Biochemist: The target is a phosphodiesterase from Aeromonadaceae: MLSFAIISDIHGCFPALQKTLEHAQQFAPDYYLVLGDILNHGPRNPVPEGYAPPLVAEALNALREKIIAVRGNCESEVDQMLLQFPCLAPHNQLLVDSRRWFMTHGHLYDAESLPLVAGDVLLSGHSHVAGIEQDAKGICRINPGSITFPRNGAEPSYAIYQHGTLNIIGLQTDQVLASIQLSVAL

The starting nanobody, numbered sequentially along its chain, is: EVQLVESGGGLVQPGGSLRLSCAASGVFLTPLEAGWFRQAPGKGREFVATHERLVRGDRTNYADSVKGRFTISRDNAGNSVYLQMNSLRAEDTAVYYCLFRIRELGPPVKDYDYWGQGTQVTVSS

Co-folded model of the target and the binder:
């Protein structure tokens, strides 16, 4: 079974990324799934403390062969010039432990605009609101939260998928914030 | 919608063993904490054991009165929790309740406690 670290809405905050990678490294993930809004702070957000897009790019490029990413609303041609992995795909599709996983940022597509079926997993970011829910169609929707700009008073967060279990983990508390069993571990 | 059903209670002689089970239905998320409490006649509800999900492994806790005799375990795939009770004593006689704590991350973050209806354990000669 493959393991993933799932990270979203970095917005060029190098200290947040460093902390996240340090924590995620403990799980020795096979791949890093990056759900967009990587380098630019975004005009709706403040400039985060420690904002350093070139350092964020350097850190992620060191992991480039393990990164699968999708385009967020902040990605452009300049971002692709700096990032040494594809970052402009509007969505990606993975086969994970006999389930289809769909990666999207969430600004262009959602479960209603994609032809998903019951049992599919939809990873999204954009809202900066961490959560796990099942919709009326039986689709499991997962948002790892933002490591930089969490919303609704939440702490910064990321997710880990390992041994068939997906956990959303708080970066401040280092606690499991939400958990779901997506596949039976072997 | 969330329902917890205990089973495995009954009458047993001192020194005997029982295994309690609690199965949750209507639960989508894996509970962050599961546990067992008990209530003897005329007494308040008393903590017995818990099992917590941590980032780095799981943590179990036991009341002093049951340490070394009782073991809590969980089946994450089935959202079930178990209590293996060995070397039972008359003072273990009680109704045993399971507890699941489920966190919802929506605004605001809120923890919900769900209790089972209880299963009777009677330790008697």
């Amino acid at each position: 079974m493959l393991s993933f670290a799932i990270i979203s809405d970095i917005h060029g905050c190098f200290p947040a990324l460093q902390k996240t990678l340090e924590h995620a490294q403990q799980f020795a993930p096979d791949y890093y799934l990056v759900l967009g809004d990587i380098l630019n702070h975004g005009p709706r957000n403040p400039v985060p403390e420690g904002y350093a897009p070139p350092l964020v790019a350097e850190a992620l490029n060191a992991l480039r062969e393990k990164i699968i990413a999708v385009r967020g609303n902040c990605e452009s041609e300049v971002d692709q010039m700096l990032l040494q992995f594809p970052c402009l795909a509007p969505h990606n599709q993975l086969l994970v432990d006999s389930r289809r996983w769909f990666m999207t940022h969430g600004h262009l597509y959602d479960a209603e605009s994609l032809p998903l079926v019951a049992g599919d997993v939809l990873l999204s970011g954009h809202s900066h609101v961490a959560g796990i829910e099942q919709d009326a169609k039986g689709i499991c929707r997962i948002n790892p939260g933002s490591i930089t700009f969490p919303r609704n008073g939440a702490e910064p967060s990321y997710a880990i998928y390992q041994h068939g279990t997906l956990n959303i983990i708080g970066l401040q508390t280092d606690q499991v914030l939400a958990s779901i069993q997506l596949s039976v571990a072997l | 919608e969330v329902q917890l059903v205990e089973s495995g209670g009954g009458l047993v002689q001192p020194g005997g063993s029982l295994r309690l089970s609690c199965a949750a239905s209507g639960v989508f998320l894996t509970p962050l904490e599961a546990g067992w409490f008990r209530q003897a006649p005329g007494k308040g509800r008393e903590f017995v054991a818990t099992h917590e999900r941590l980032v780095r492994g799981d943590r179990t806790n036991y009341a002093d009165s049951v340490k070394g005799r009782f073991t809590i375990s969980r089946d994450n795939a089935g959202n079930s929790v178990y209590l293996q009770m060995n070397s039972l004593r008359a003072e273990d006689t009680a109704v045993y309740y399971c507890l699941f704590r489920i966190r919802e991350l929506g605004p605001p973050v809120k923890d919900y406690d769900y209790w089972g209806q209880g299963t009777q354990v009677t330790v008697s000669s």

Structural biologist: Every structure and binding effect here is a computational prediction, not a measurement.

Biochemist: The first step changes the nanobody by T30V/R56L/G57R. In CDR1, T30 hydrogen-bonds to target S179 and Q181. In CDR2, R56 hydrogen-bonds to target Q26 and forms a salt bridge with D174, while G57 has no lasting contact. Is complex formation predicted to be favoured or disfavoured?

Structural biologist: Strongly disfavoured, so the starting design remains our reference. No reliable pose emerges. Removing polar side chains at 30 and 56 may contribute, but the replacements cannot be separated.

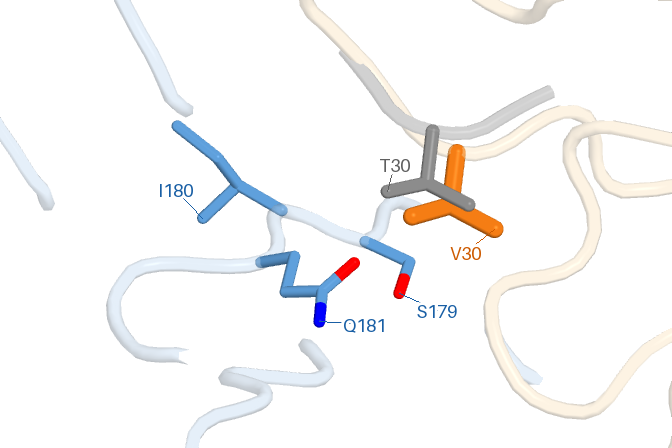
T30V beside target S179, I180 and Q181, with the old side chain gray, the new one orange and target residues blue. Each close-up shows one of several predicted models, with close polar atoms joined by dashes; only those that persist from model to model count as bonds in the text.

Biochemist: Next is F28W/V55I/R56T. Besides R56, this alters F28, which lies against target I132, E133, Q134, C140 and I180, and V55, against target F27, I169, Q175 and V176. Does predicted binding rise?

Structural biologist: No, it falls sharply, again without a trustworthy pose. Larger side chains might crowd both sites, and threonine cannot make a salt bridge.

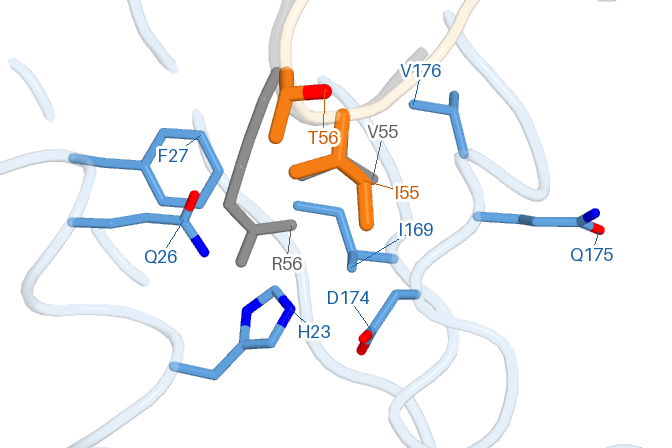
V55I and R56T near target Q26, F27, I169 and D174.

Biochemist: Consider T30R/R53L. T30 pairs backbones with target S179, and R53 in CDR2 has no regular partner. Does this variant retain, exceed or fall short of the reference's predicted binding?

Structural biologist: It exceeds it and becomes the reference. R30 keeps the backbone pairing, adds a hydrogen bond to S179 and lies along target T165, I180 and Q181. L53 grazes target V176 and S179. Arginine's reach plausibly helps, though either replacement could be responsible.

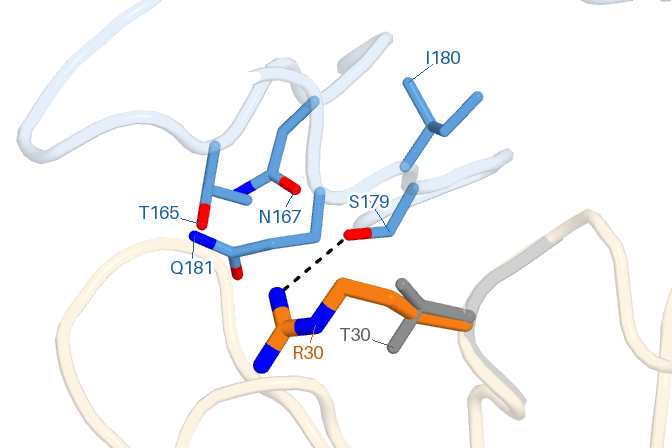
T30R with target T165, S179, I180 and Q181.

Biochemist: L54 in CDR2 only brushes target V176. Does L54G weaken or strengthen modelled binding?

Structural biologist: It strengthens it, and we carry it forward. Glycine hardly touches V176 either, but binder L53 now rests on that residue, L32 gains target L177, and L105 gains target G131. A more flexible loop may let these side chains settle.

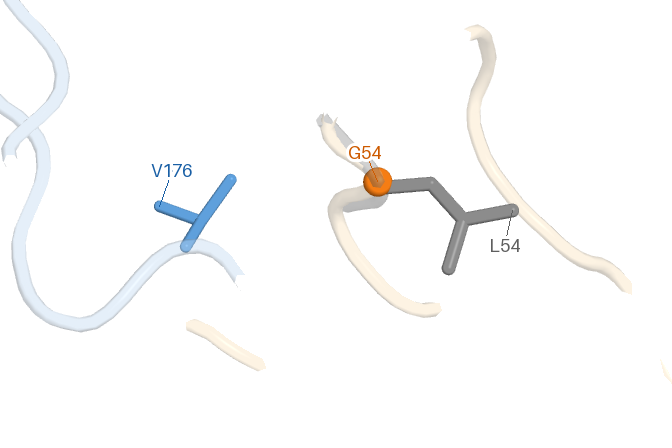
L54G near target V176.

Biochemist: P107 in CDR3 just grazes target N152. Is predicted binding worse or better with P107N?

Structural biologist: Neither; it is about the same, and the reference stands. Asparagine sits more fully against N152 but forms no hydrogen bond, and the extra contact seems worth little.

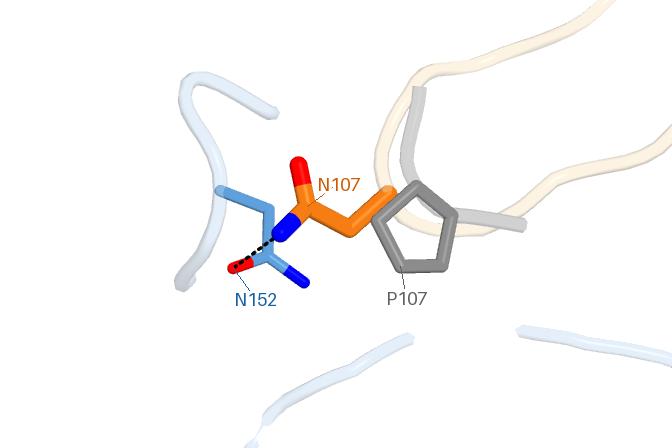
P107N beside target N152.

Biochemist: Now R56T alone, at the arginine that engages target Q26 and D174. Does the model favour or disfavour the complex?

Structural biologist: It disfavours it. Threonine scarcely reaches Q26, the salt bridge disappears, and binder L32 and L53 slip off target V176. Arginine's length and positive charge probably anchor this loop to the acidic D174.

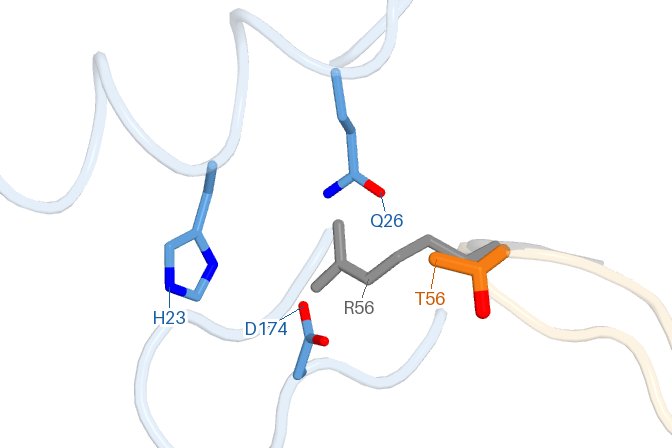
R56T near target H23, Q26 and D174.

Biochemist: Take E52R/E104V/P107N. Neither glutamate, in CDR2 or CDR3, holds a target contact, and P107 skims target N152. Does computed binding rise?

Structural biologist: No, it stays about flat, so none is kept. R52 and V104 find no partners, which may explain why such large charge changes matter little. N107 leans on N152, while binder L32 loses target V176.

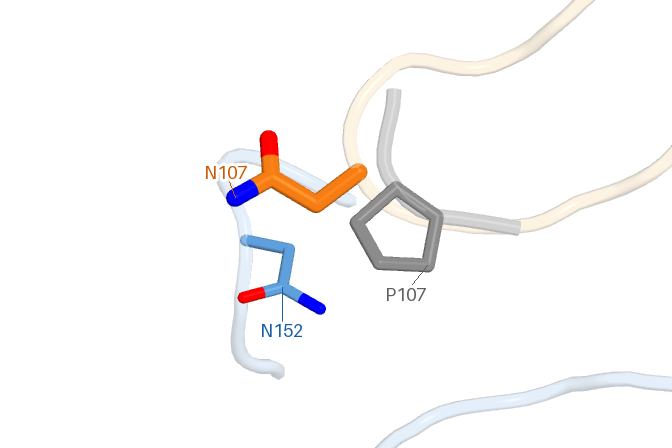
P107N next to target N152.

Biochemist: And E104V by itself, where the glutamate has no stable contact? How does its predicted binding compare with the reference?

Structural biologist: It roughly retains it, and we keep glutamate. Valine also stays clear of the target, so this position apparently contributes little.

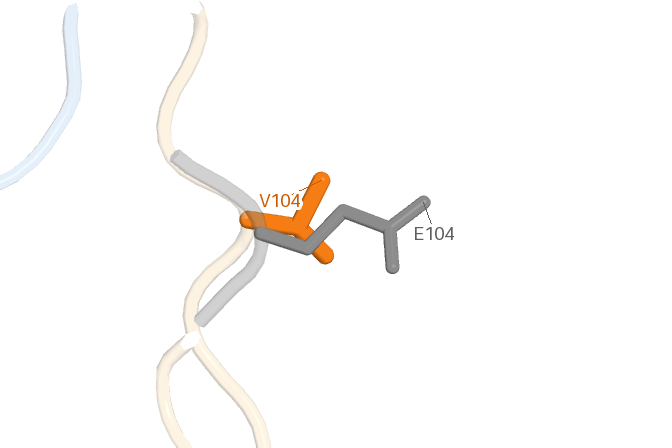
E104V, with no target residue close enough to draw.

Biochemist: In L29K/L105P, CDR1's L29 rests on target I132, and CDR3's L105 nestles among target A130, G131, I168, L177 and A178. Is binding expected to weaken or strengthen?

Structural biologist: It weakens. K29 still reaches I132, but P105 keeps only a glancing contact with A130. Vacating that hydrophobic patch is a likely cost, although a charge beside I132 could hurt too.

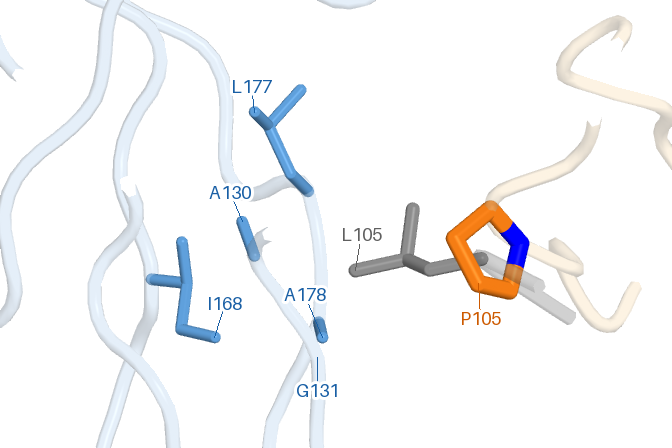
L105P with target A130, G131, I168, L177 and A178.

Biochemist: R30 spans target T165, S179, I180 and Q181. Is modelled binding worse or better with R30Y?

Structural biologist: Worse. Tyrosine preserves the backbone pairing and contact with S179 and I180, but gives up T165, Q181 and the additional hydrogen bond. Binder L32 also leaves target V176. A rigid ring seems less able than arginine to follow this partly polar surface.

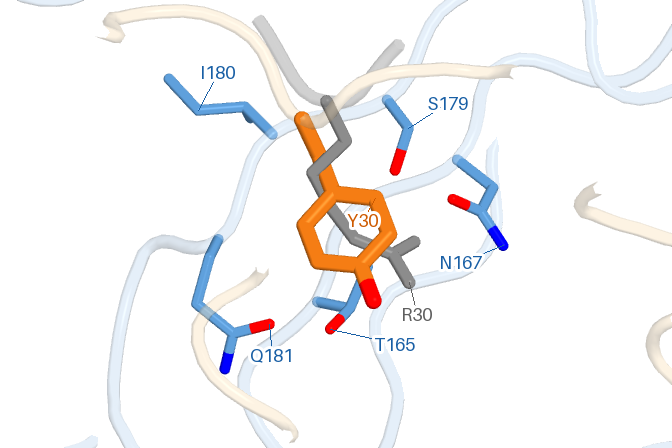
R30Y with target T165, S179, I180 and Q181.

Biochemist: G54Y/R103G changes two marginal contacts, G54 with target V176 and CDR3's R103 with target L177. Is the complex favoured or disfavoured in the prediction?

Structural biologist: Disfavoured. Both contacts remain marginal, so they do not explain it. A cost of bulk at 54 would fit the earlier gain from removing leucine, but R103G may share the blame.

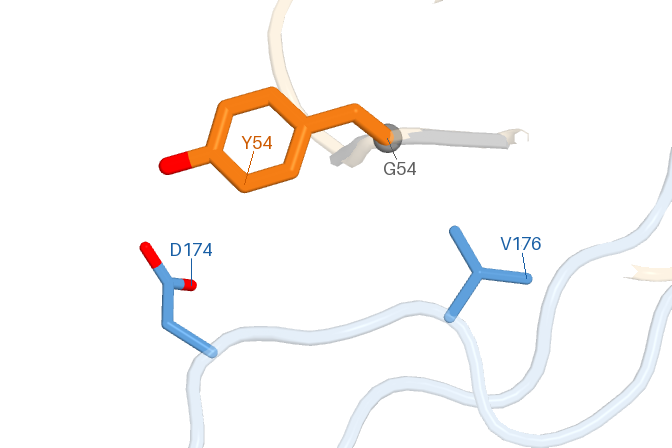
G54Y near target D174 and V176.

Biochemist: L53 sits against target V176. Does predicted binding rise with L53E?

Structural biologist: No, it drops steeply. Glutamate leaves V176 and only brushes target S179. Binder R30 gains a hydrogen bond to target Q181, but loses its packing there and on T165, along with its extra bond to S179. A carboxylate probably suits valine's nonpolar surface poorly, and it seems to disturb R30 as well.

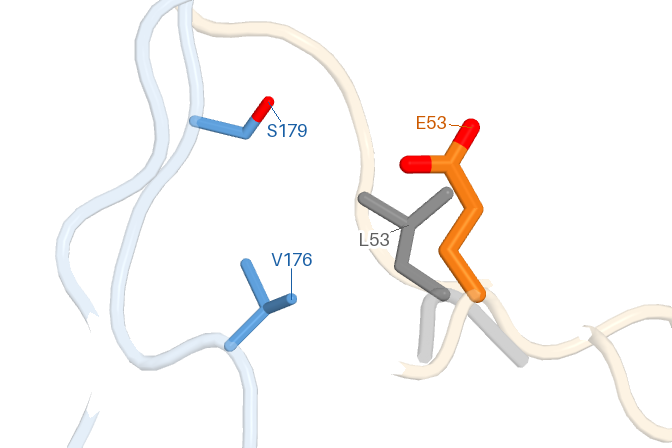
L53E with target V176 and S179.

Biochemist: Next comes P107N/P108E/V109P in CDR3. P107 grazes target N152, and the other two have no consistent contacts. Does predicted binding match, exceed or fall short of the reference?

Structural biologist: It exceeds it, making this the new reference. N107 now hydrogen-bonds to N152, binder G106 pairs backbones with target A130, and framework A77 meets target Q181. E108 and P109 stay off the target. Since P107N alone changes little, its neighbours presumably reshape the loop so these bonds can form.

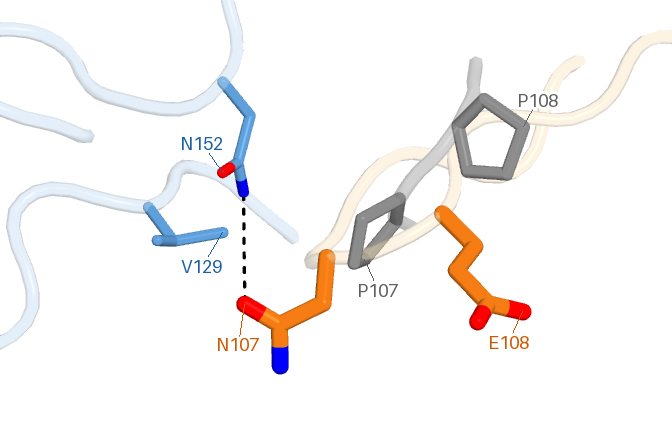
P107N and P108E near target V129 and N152.

Biochemist: What about L29F/L32I/N107P? L29 touches target I132, CDR1's L32 covers target V176, L177 and A178, and N107 bonds to target N152. Does computed binding weaken or strengthen?

Structural biologist: It weakens greatly. F29 adds target A178, and P107 meets target V129 while bonding to N152 through its backbone. However, I32 hardly reaches V176, and binder V55 loses that residue. Thinner cover of this hydrophobic strand may outweigh the additions, though no replacement is isolated.

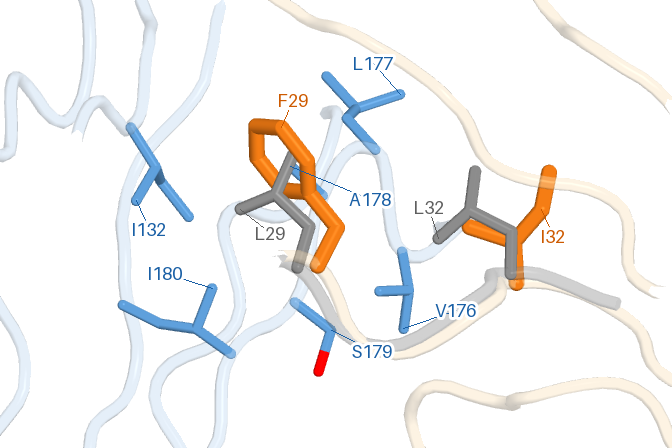
L29F and L32I near target I132, V176, L177 and A178.

Biochemist: L32V/V55I alters that same leucine and V55, which contacts target F27, I169, D174, Q175 and V176. Is predicted binding worse or better?

Structural biologist: Worse. V32 merely skims V176 and L177, and I55 loses Q175 and V176, although binder R103 gains target L177. All these side chains are hydrophobic, so shape is the likely issue: valine may be too short at 32, and isoleucine too large at 55.

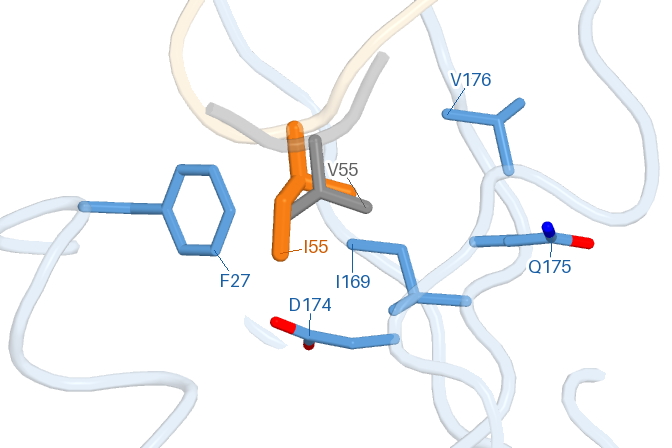
V55I with target F27, I169, D174, Q175 and V176.

Biochemist: Now R30Q/V55T/G106W. R30 lies along the target's S179 strand, V55 sits by target F27 and V176, and G106 pairs backbones with target A130. Is complex formation predicted to be favoured?

Structural biologist: It is heavily disfavoured. Q30 keeps the S179 bonds but loses target T165. T55 hydrogen-bonds to target D174 but abandons F27 and V176. W106 lies on target A130, G131 and E133 without the backbone bond, while binder N107 and A77 lose their partners. The new contacts apparently cannot repay these combined losses.

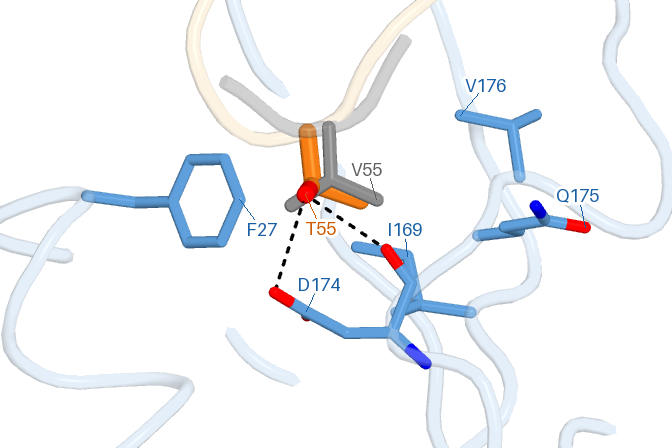
V55T with target F27, I169, D174, Q175 and V176.

Biochemist: In L53K/L105N, L53 rests on target V176 and L105 fills the patch around target I168 and L177. Does modelled binding rise?

Structural biologist: No, it falls a long way, and no dependable pose remains. Both replacements put polar groups where leucines covered nonpolar surface, which is the probable cause.

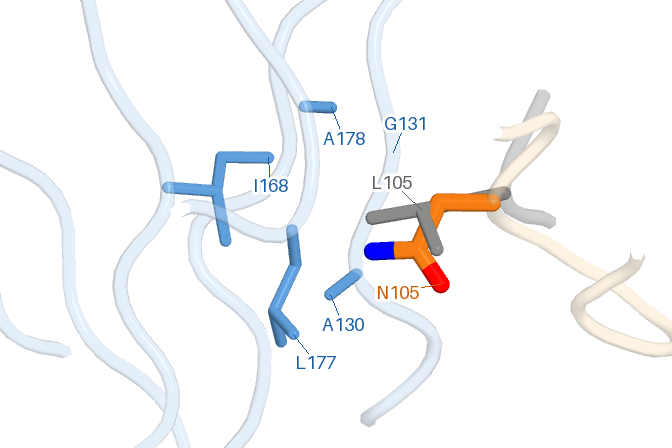
L105N with target A130, G131, I168, L177 and A178.

Biochemist: Which design comes out best overall?

Structural biologist: The one carrying T30R/R53L/L54G/P107N/P108E/V109P, which has a confident interface and far better predicted binding than the start: EVQLVESGGGLVQPGGSLRLSCAASGVFLRPLEAGWFRQAPGKGREFVATHELGVRGDRTNYADSVKGRFTISRDNAGNSVYLQMNSLRAEDTAVYYCLFRIRELGNEPKDYDYWGQGTQVTVSS

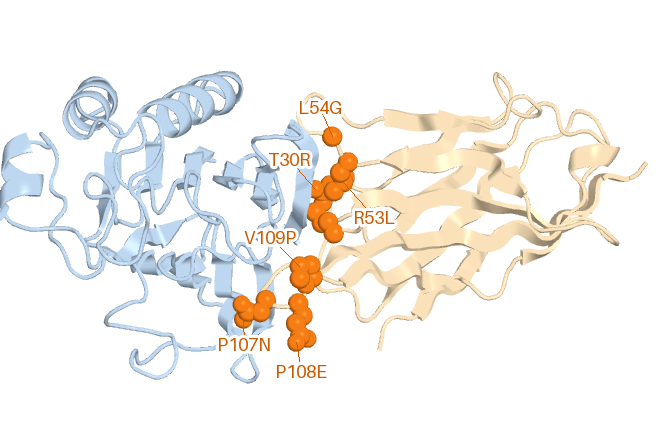
The whole final complex, with the target pale blue, the binder pale orange and side chains that differ from the start as orange spheres.

Biochemist: So what does this target want from a binder?

Structural biologist: The predictions favour hydrophobic cover with well-placed polar anchors. Binder F28 and L29 cover target I132, while L32, L53, V55 and L105 cover the surface around target V176 to A178, I168, I169 and F27. Apart from L53, these preferences rest on combined replacements.

For anchors, they favour arginine at 30, along the target's S179 strand, and arginine at 56, for target Q26 and D174. Glycine suits 54. In CDR3, G106 and N107 bond to target A130 and N152 when accompanied by E108/P109, whereas 52 and 104 appear tolerant.

They argue against a negative charge at 53, tyrosine at 30 and shortening R56. More tentatively, avoid β-branched residues at 32, departures from valine at 55, proline or polar residues at 105, and bulk at 54 or 106.